# Substitutions in an antibody Fv against Pseudomonas integrase

The target was a Pseudomonas integrase, possibly a single domain of it.

Target sequence: MATSDPLLKKTFRDDLKELVQLVRMDEKYAALVVDGFLPIDKSSSLYSFQRKVRIEELSKKYGIPLDGDTV

Starting Fv, with the heavy chain (HC) and light chain (LC) each numbered sequentially: VH: QVHLVQSGSELKKPGASVKVSCKASGYTFTELFIKWVRQAPGQGLEWMGWILAETGKPAYAQGFTGRFVFSLDTSVDTAFLEISSLKTEDTGIYYCATAVVSDYYDSSGHYIIFDVWGRGTLVTVSS VL: QSVLTQPPSASGTPGQSVNISCSGSSSNIGSNSVYWYQQLPGTAPKLLIYRNSKRASGVPDRFSGSKSDTSASLAISGLRSEDEADYYCATNDSILGLNLFGGGTKLTVL

Predicted complex (target, then binder):
Amino acid sequence: MATSDPLLKKTFRDDLKELVQLVRMDEKYAALVVDGFLPIDKSSSLYSFQRKVRIEELSKKYGIPLDGDTV
Amino acid sequence: QVHLVQSGSELKKPGASVKVSCKASGYTFTELFIKWVRQAPGQGLEWMGWILAETGKPAYAQGFTGRFVFSLDTSVDTAFLEISSLKTEDTGIYYCATAVVSDYYDSSGHYIIFDVWGRGTLVTVSS
Amino acid sequence: QSVLTQPPSASGTPGQSVNISCSGSSSNIGSNSVYWYQQLPGTAPKLLIYRNSKRASGVPDRFSGSKSDTSASLAISGLRSEDEADYYCATNDSILGLNLFGGGTKLTVL
């Protein structure tokens, strides 16, 4: 990230905040479903999928691998 | 410390409508789901369905797909249950409830679930 | 008519143990985590057990849960008068795509 460009710093910080929030939401959703507090339906499944797509998009933008093959 | 505060008791006649509110506090509202539960007098608990605050999209249990509407107002962190064309068998206590995953883990490394319920809203439908 | 079947009542004396059963099917208890609620008279339900056997925060260890095949059980040891309440099992049903409550068990402490 170029540290001398204030717009790039702000964009990176906003994207990082979004990524962290999306990952937290995804983990919380998964926990509630696994424990049976929140049943799965088409609407919640679609929004879970959209969240995963956005997580992948942001991770690729910053070169962060999402699989277990991190070195 | 999620808290759910429900609106007060309602006395209605058959054919009228009622709107019960459930105001959330102590947590980011858009990260919640809100479940609705009915309990008729002297009876057990019955799941009515839920609404995701993130999407505003409701899901209804079988038997609650007609006269029952879940909605939100995110400007005041409040969920609503509206029942139209009230019948005497709609008499009961209506609870809102949620569950949240703690940001803290127990000593064994497992996440903690906080289950939170409103106090309930009594809706009485009688002639 | 509850898909999850509980005895309508149970009783015990202070200091004794009691078990409350919950019978379901392969599409609910057999495939999904079970959780238990306590409802004290005139109050909202309170979570006791989730993930079949894990106690919710602040629940004493005299409350325990278990599951075998399509049945679940809540055990309360060292019974106290304040345990007099209604108890509900709950789980998701994978075929119906919704949460279920058991019919409830009224526990009396004599």
């Amino acid at each position: 990230m170029a540290t001398s460009d204030p717009l790039l710093k702000k964009t990176f910080r906003d994207d990082l905040k979004e990524l962290v929030q999306l990952v937290r939401m995804d983990e919380k959703y998964a926990a509630l479903v696994v424990d049976g507090f929140l049943p799965i339906d088409k609407s919640s499944s679609l929004y879970s999928f959209q969240r995963k797509v956005r997580i992948e998009e942001l991770s690729k933008k910053y070169g962060i691998p999402l699989d277990g093959d991190t070195v | 410390q999620v808290h759910l505060v429900q609106s007060g008791s309602e006395l209605k006649k058959p054919g009228a409508s009622v709107k019960v509110s459930c105001k959330a506090s102590g947590y980011t509202f858009t990260e919640l789901f809100i479940k609705w539960v009915r309990q008729a007098p002297g009876q057990g608990l019955e799941w009515m369905g839920w609404i995701l605050a993130e999407t505003g999209k409701p899901a209804y249990a079988q038997g609650f797909t007609g006269r029952f509407v879940f909605s939100l107002d995110t400007s005041v962190d409040t969920a609503f249950l509206e029942i139209s064309s009230l019948k005497t068998e709609d008499t009961g206590i209506y609870y809102c409830a949620t569950a949240v995953v703690s940001d803290y883990y127990d000593s064994s490394g497992h996440y903690i679930i906080f289950d939170v319920w409103g106090r309930g809203t009594l809706v009485t439908v009688s002639s | 008519q509850s898909v999850l079947t509980q005895p309508p009542s149970a009783s015990g004396t202070p200091g004794q143990s009691v078990n409350i059963s919950c019978s379901g099917s392969s599409s609910n208890i057999g495939s999904n985590s079970v959780y238990w609620y306590q409802q004290l008279p005139g109050t909202a339900p309170k979570l006791l057990i989730y993930r079949n056997s894990k106690r919710a925060s602040g629940v004493p260890d005299r409350f325990s849960g278990s599951k075998s095949d399509t049945s679940a059980s809540l055990a309360i040891s060292g019974l106290r008068s304040e345990d007099e309440a209604d108890y509900y099992c709950a789980t998701n049903d994978s075929i119906l795509g919704l949460n279920l409550f058991g019919g409830g068990t009224k526990l009396t402490v004599l």

All structures were computed, and every change in binding reflects a model's assessment of the predicted interface rather than a measurement.

## Methionine in place of HC Thr55

Methionine in place of HC Thr55, in CDR-H2, left predicted affinity essentially unchanged. The starting design had no reliable placement on the target, so the threonine's contacts were unknown. The longer, nonpolar methionine lay against target Tyr47, but this brought no advantage, and the starting design remained the running best.

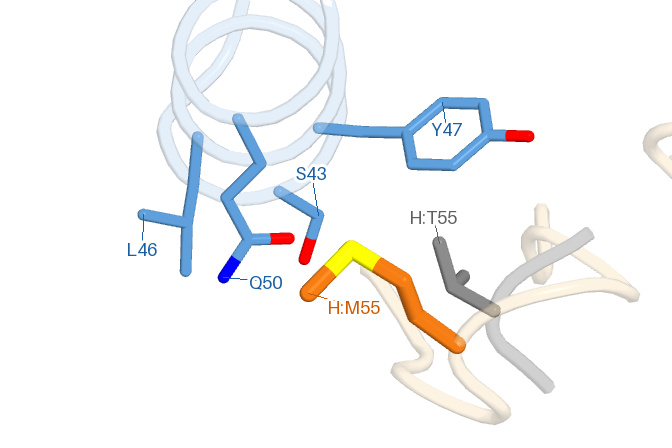
Methionine in place of HC Thr55 near target Ser43, Leu46, Tyr47 and Gln50, with the old side chain gray, the new one orange and target residues blue. Each close-up shows one of several predicted models, with close polar atoms joined by dashes; the discussion ignores those that don't recur across predictions.

## Glutamate in place of LC Arg51

Glutamate in place of LC Arg51, in CDR-L2, was predicted to impair binding and was discarded. The substitution turned a positive charge into a negative one, but neither design docked convincingly, so no particular contact could account for the loss.

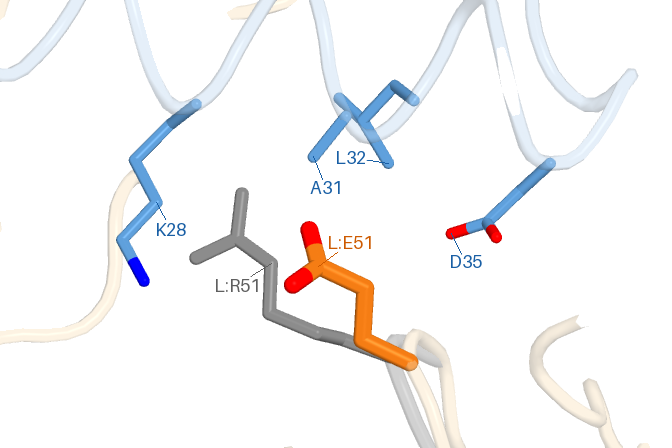
Glutamate in place of LC Arg51 near target Lys28, Ala31, Leu32 and Asp35, with the old binder superimposed on the new pose.

## Tryptophan in place of HC Phe33

With tryptophan in place of HC Phe33, in CDR-H1, predicted affinity held steady. The larger aromatic ring left the binding mode unresolved, and phenylalanine stayed.

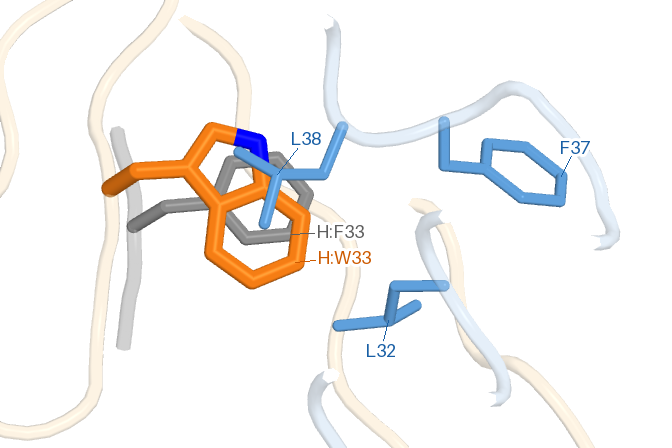
Tryptophan in place of HC Phe33 near target Leu32, Phe37 and Leu38.

## Methionine in place of LC Asn92

Methionine in place of LC Asn92, in CDR-L3, was computed to be neutral. Exchanging a polar amide for a flexible, nonpolar side chain yielded no dependable pose, and the running best stood.

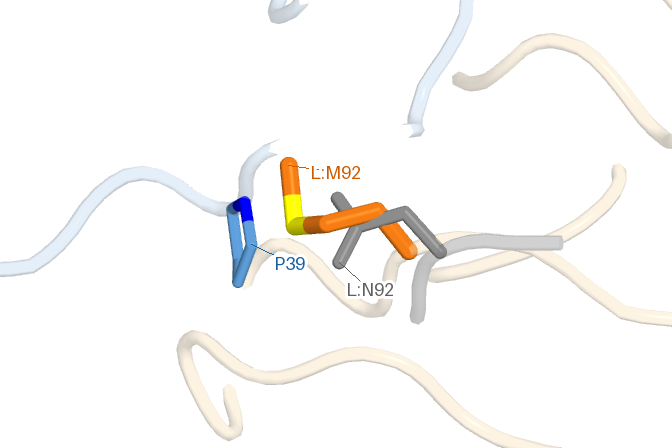
Methionine in place of LC Asn92 near target Pro39.

## Leucine in place of LC Asn99

Leucine in place of LC Asn99, also in CDR-L3, made little difference to predicted binding. Leucine is close to asparagine in size but has no side-chain hydrogen-bonding groups. The docking remained uncertain, and asparagine was retained.

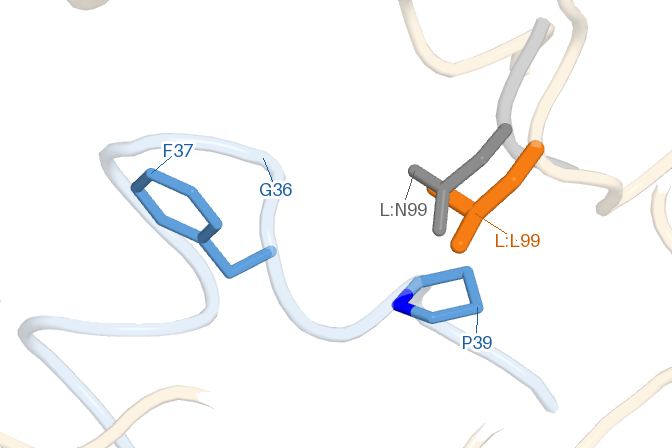
Leucine in place of LC Asn99 near target Gly36, Phe37 and Pro39.

## Glycine in place of HC Ala59

Glycine in place of HC Ala59, in CDR-H2, neither raised nor lowered predicted affinity appreciably. Removing a methyl group generally frees the backbone, but no clear interface emerged, and the substitution was dropped.

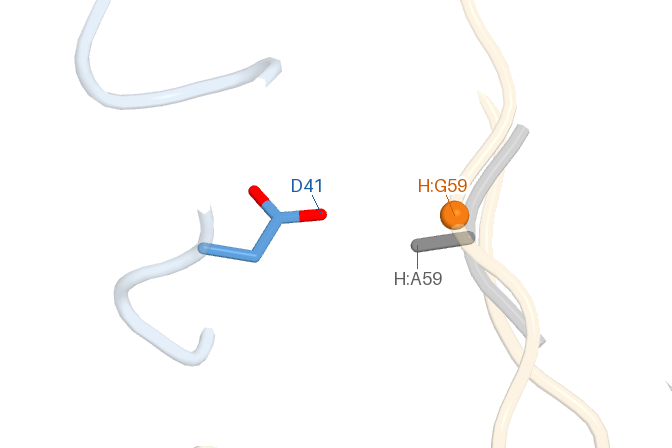
Glycine in place of HC Ala59 near target Asp41.

## Aspartate in place of HC Lys57

Aspartate in place of HC Lys57, in CDR-H2, had no notable effect on computed binding. The shorter, oppositely charged side chain left the Fv's position in doubt, and lysine was kept.

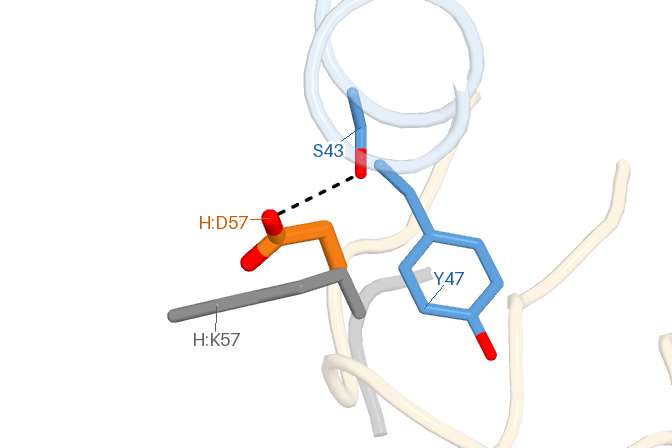
Aspartate in place of HC Lys57 near target Ser43 and Tyr47.

## Tyrosine in place of HC Glu31 and glutamine in place of LC Asn99

This candidate combined tyrosine in place of HC Glu31, in CDR-H1, with glutamine in place of LC Asn99, in CDR-L3, and predicted affinity stayed about level. The tyrosine rested on target Met25, while the glutamine hydrogen-bonded to the backbone of target Gly36. Both contacts were chemically reasonable, but the starting design offered no trustworthy pose for comparison, and neither substitution was carried forward.

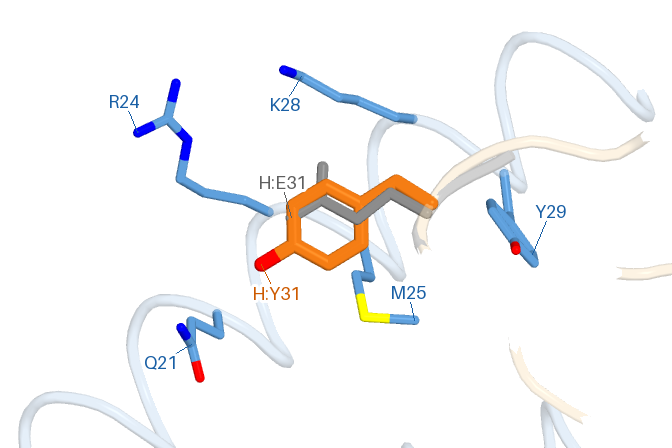
Tyrosine in place of HC Glu31 near target Gln21, Arg24, Met25, Lys28 and Tyr29.

## Tyrosine in place of HC Trp50 and phenylalanine in place of HC Leu52

Tyrosine in place of HC Trp50, together with phenylalanine in place of HC Leu52, was predicted to improve binding. Where the starting design had lacked a settled interface, both CDR-H2 positions now had defined partners. HC Tyr50 packed against target Leu38, Pro39 and Asp41, and formed hydrogen bonds to Asp41 and the backbone of Ser44. HC Phe52 nestled among target Tyr29, Leu38, Ser44 and Tyr47.

Tyrosine plausibly suited a spot where a nonpolar loop segment met polar groups, and phenylalanine a largely hydrophobic, aromatic patch. Their separate contributions could not be resolved from this candidate, which became the running best.

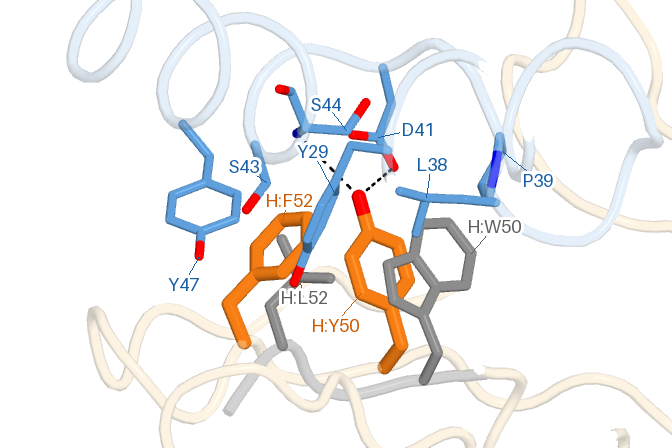
Tyrosine in place of HC Trp50 and phenylalanine in place of HC Leu52 near target Tyr29, Leu38, Pro39, Asp41, Ser43, Ser44 and Tyr47.

## Valine in place of LC Leu98

Predicted affinity rose with valine in place of LC Leu98, in CDR-L3. Both residues only grazed target Pro39, so local contacts did not explain the gain. Elsewhere, the backbone of HC Val101 acquired a hydrogen bond to target Lys28, suggesting that the smaller side chain let the Fv settle a little differently. Valine joined the running best.

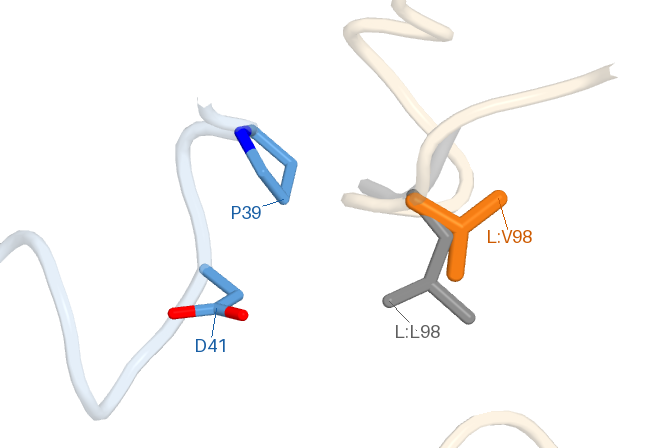
Valine in place of LC Leu98 near target Pro39 and Asp41.

## Arginine in place of HC Lys35

Arginine in place of HC Lys35, in CDR-H1, was computed to be favorable. It preserved the positive charge and, like lysine, made only marginal contact with target Phe37. Nearby, HC Phe33 gained packing against target Phe37, and LC Asn99 came to lie against target Pro39 as HC Trp47 lost its contact there. The benefit may therefore have come indirectly, from rearranged packing around this target loop. Arginine was carried forward.

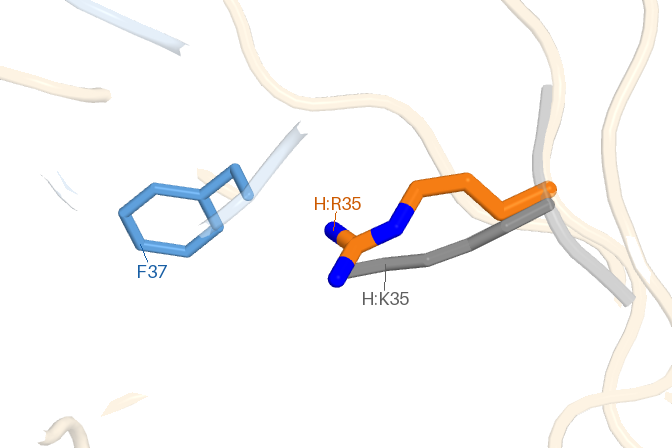
Arginine in place of HC Lys35 near target Phe37.

## Tryptophan in place of HC Phe52 and histidine in place of LC Arg51

When tryptophan in place of HC Phe52, in CDR-H2, was paired with histidine in place of LC Arg51, in CDR-L2, predicted affinity fell. The tryptophan still packed against target Leu38 and Tyr47 and added a hydrogen bond to Tyr47, but lost phenylalanine's contacts with Tyr29 and Ser44. The histidine stayed against target Asp35, with a hydrogen bond replacing arginine's salt bridge. New packing between HC Val101 and target Ala31 did not compensate.

Either substitution could have been responsible, and neither was kept. The earlier loss with glutamate at LC position 51 was nevertheless consistent with a preference for positive charge opposite target Asp35.

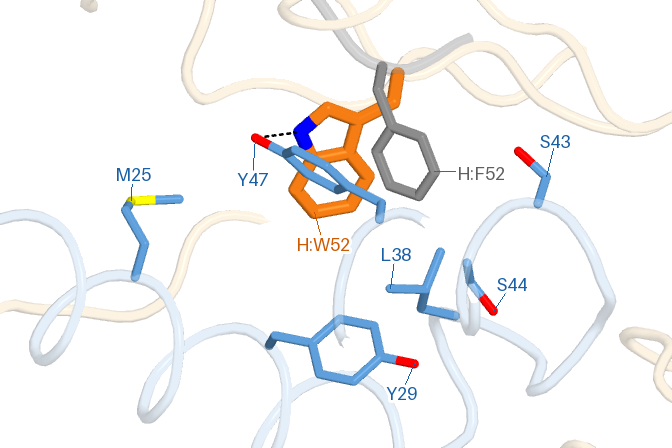
Tryptophan in place of HC Phe52 near target Met25, Tyr29, Leu38, Ser43, Ser44 and Tyr47.

## Leucine in place of HC Phe33

Leucine in place of HC Phe33, in CDR-H1, raised predicted affinity. Phenylalanine had packed against target Leu32, Phe37 and Leu38, whereas leucine reached only Leu38. The hydrogen bond from HC Glu54 to target Tyr47 also disappeared, as did the packing of HC Asp115 against target Phe37.

These losses did not explain the gain. A smaller hydrophobic side chain may have fitted more easily, although the larger tryptophan had been neutral here in the poorly docked starting design. This candidate became the running best.

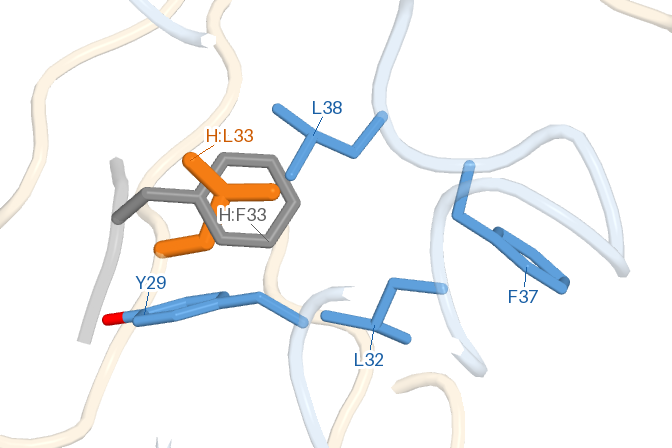
Leucine in place of HC Phe33 near target Tyr29, Leu32, Phe37 and Leu38.

## Threonine in place of LC Ser33

Threonine in place of LC Ser33, in CDR-L1, was computed to be unfavorable. Serine had hydrogen-bonded to the backbone of target Val34 and packed against Asp35, while threonine merely brushed target Val34, Asp35 and Gly36. Its extra methyl group may have kept the hydroxyl from approaching the end of this helix. Elsewhere, HC Glu54 traded packing against target Tyr47 for a hydrogen bond to it. Serine was retained.

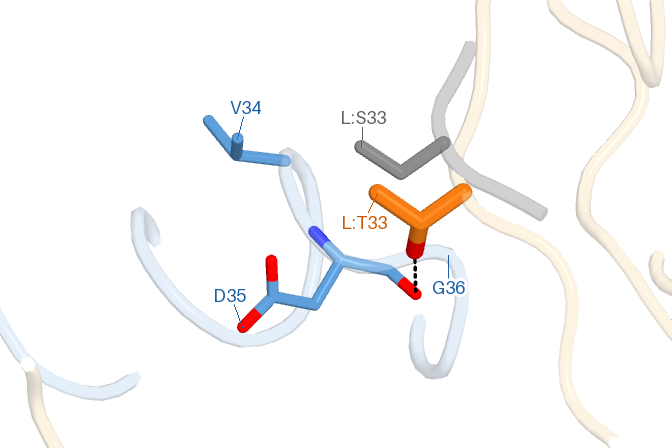
Threonine in place of LC Ser33 near target Val34, Asp35 and Gly36.

## Leucine in place of HC Tyr50

With leucine in place of HC Tyr50, in CDR-H2, predicted affinity fell sharply. Leucine kept the contact with target Pro39 but lost tyrosine's packing against Leu38 and Asp41 and its hydrogen bonds to Asp41 and the Ser44 backbone. The disruption spread: HC Phe52 no longer packed against target Tyr47, and the HC Glu31 backbone lost its hydrogen bond to target Tyr29.

Tyrosine's reach and hydroxyl probably anchored this region. Leucine offered neither, and the original tryptophan had also lacked the hydroxyl. The running best was unchanged.

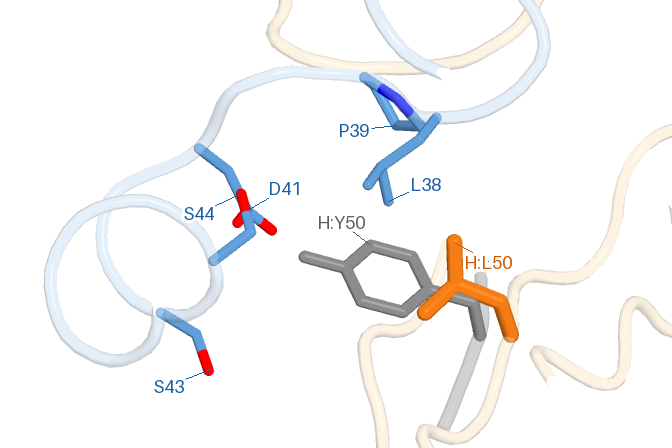
Leucine in place of HC Tyr50 near target Leu38, Pro39, Asp41, Ser43 and Ser44.

## The final design

The best design overall carried HC Leu33, Arg35, Tyr50 and Phe52, together with LC Val98. It was predicted to bind far better than the starting design, through a confidently modelled interface.

Final sequence: VH: QVHLVQSGSELKKPGASVKVSCKASGYTFTELLIRWVRQAPGQGLEWMGYIFAETGKPAYAQGFTGRFVFSLDTSVDTAFLEISSLKTEDTGIYYCATAVVSDYYDSSGHYIIFDVWGRGTLVTVSS VL: QSVLTQPPSASGTPGQSVNISCSGSSSNIGSNSVYWYQQLPGTAPKLLIYRNSKRASGVPDRFSGSKSDTSASLAISGLRSEDEADYYCATNDSILGVNLFGGGTKLTVL

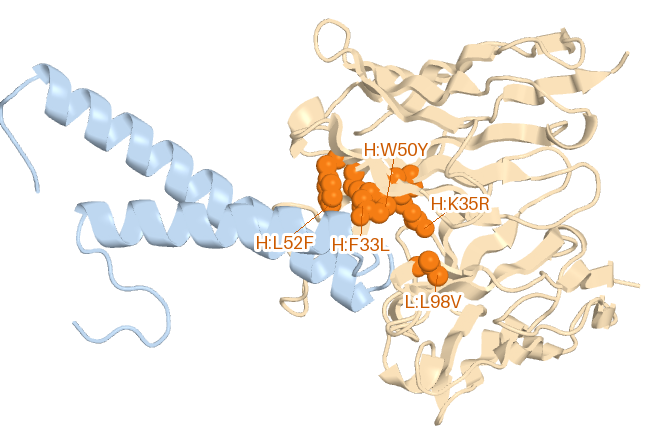
The whole final complex, with the target pale blue, the binder pale orange and side chains that differ from the start shown as orange spheres.

## What the predictions favored for this target

The predictions favored a binder that wrapped the target loop from Gly36 to Asp41 and gripped the flanking helices. The clearest preference was for tyrosine at HC position 50, combining ring packing with hydrogen bonds to target Asp41 and Ser44. Beside it, HC Phe52 filled the patch around target Tyr29, Leu38 and Tyr47, and the smaller hydrophobic HC Leu33 met target Leu38. Target Phe37 was surrounded by HC Arg35, Ala99 and Ile113 and LC Tyr35, Leu47 and Tyr50. At the margin near target Pro39, valine was preferred to leucine at LC position 98.

Complementary charges bordered this core: HC Glu31 paired with target Arg24, HC Asp103 with target Arg24 and Lys28, and LC Arg51 with target Asp35, which also hydrogen-bonded to HC Tyr111. The polar LC Ser33, Tyr35, Asn92 and Asn99 bonded to exposed target backbone between Val33 and Leu38. Several of these contacts were never tested by substitution.

The predictions argued against leucine at HC position 50, threonine at LC position 33, a negative charge at LC position 51, and the combination of HC Trp52 with LC His51. They favored well-placed hydrogen bonds, matched charges and side chains sized to their sites over additional contact for its own sake.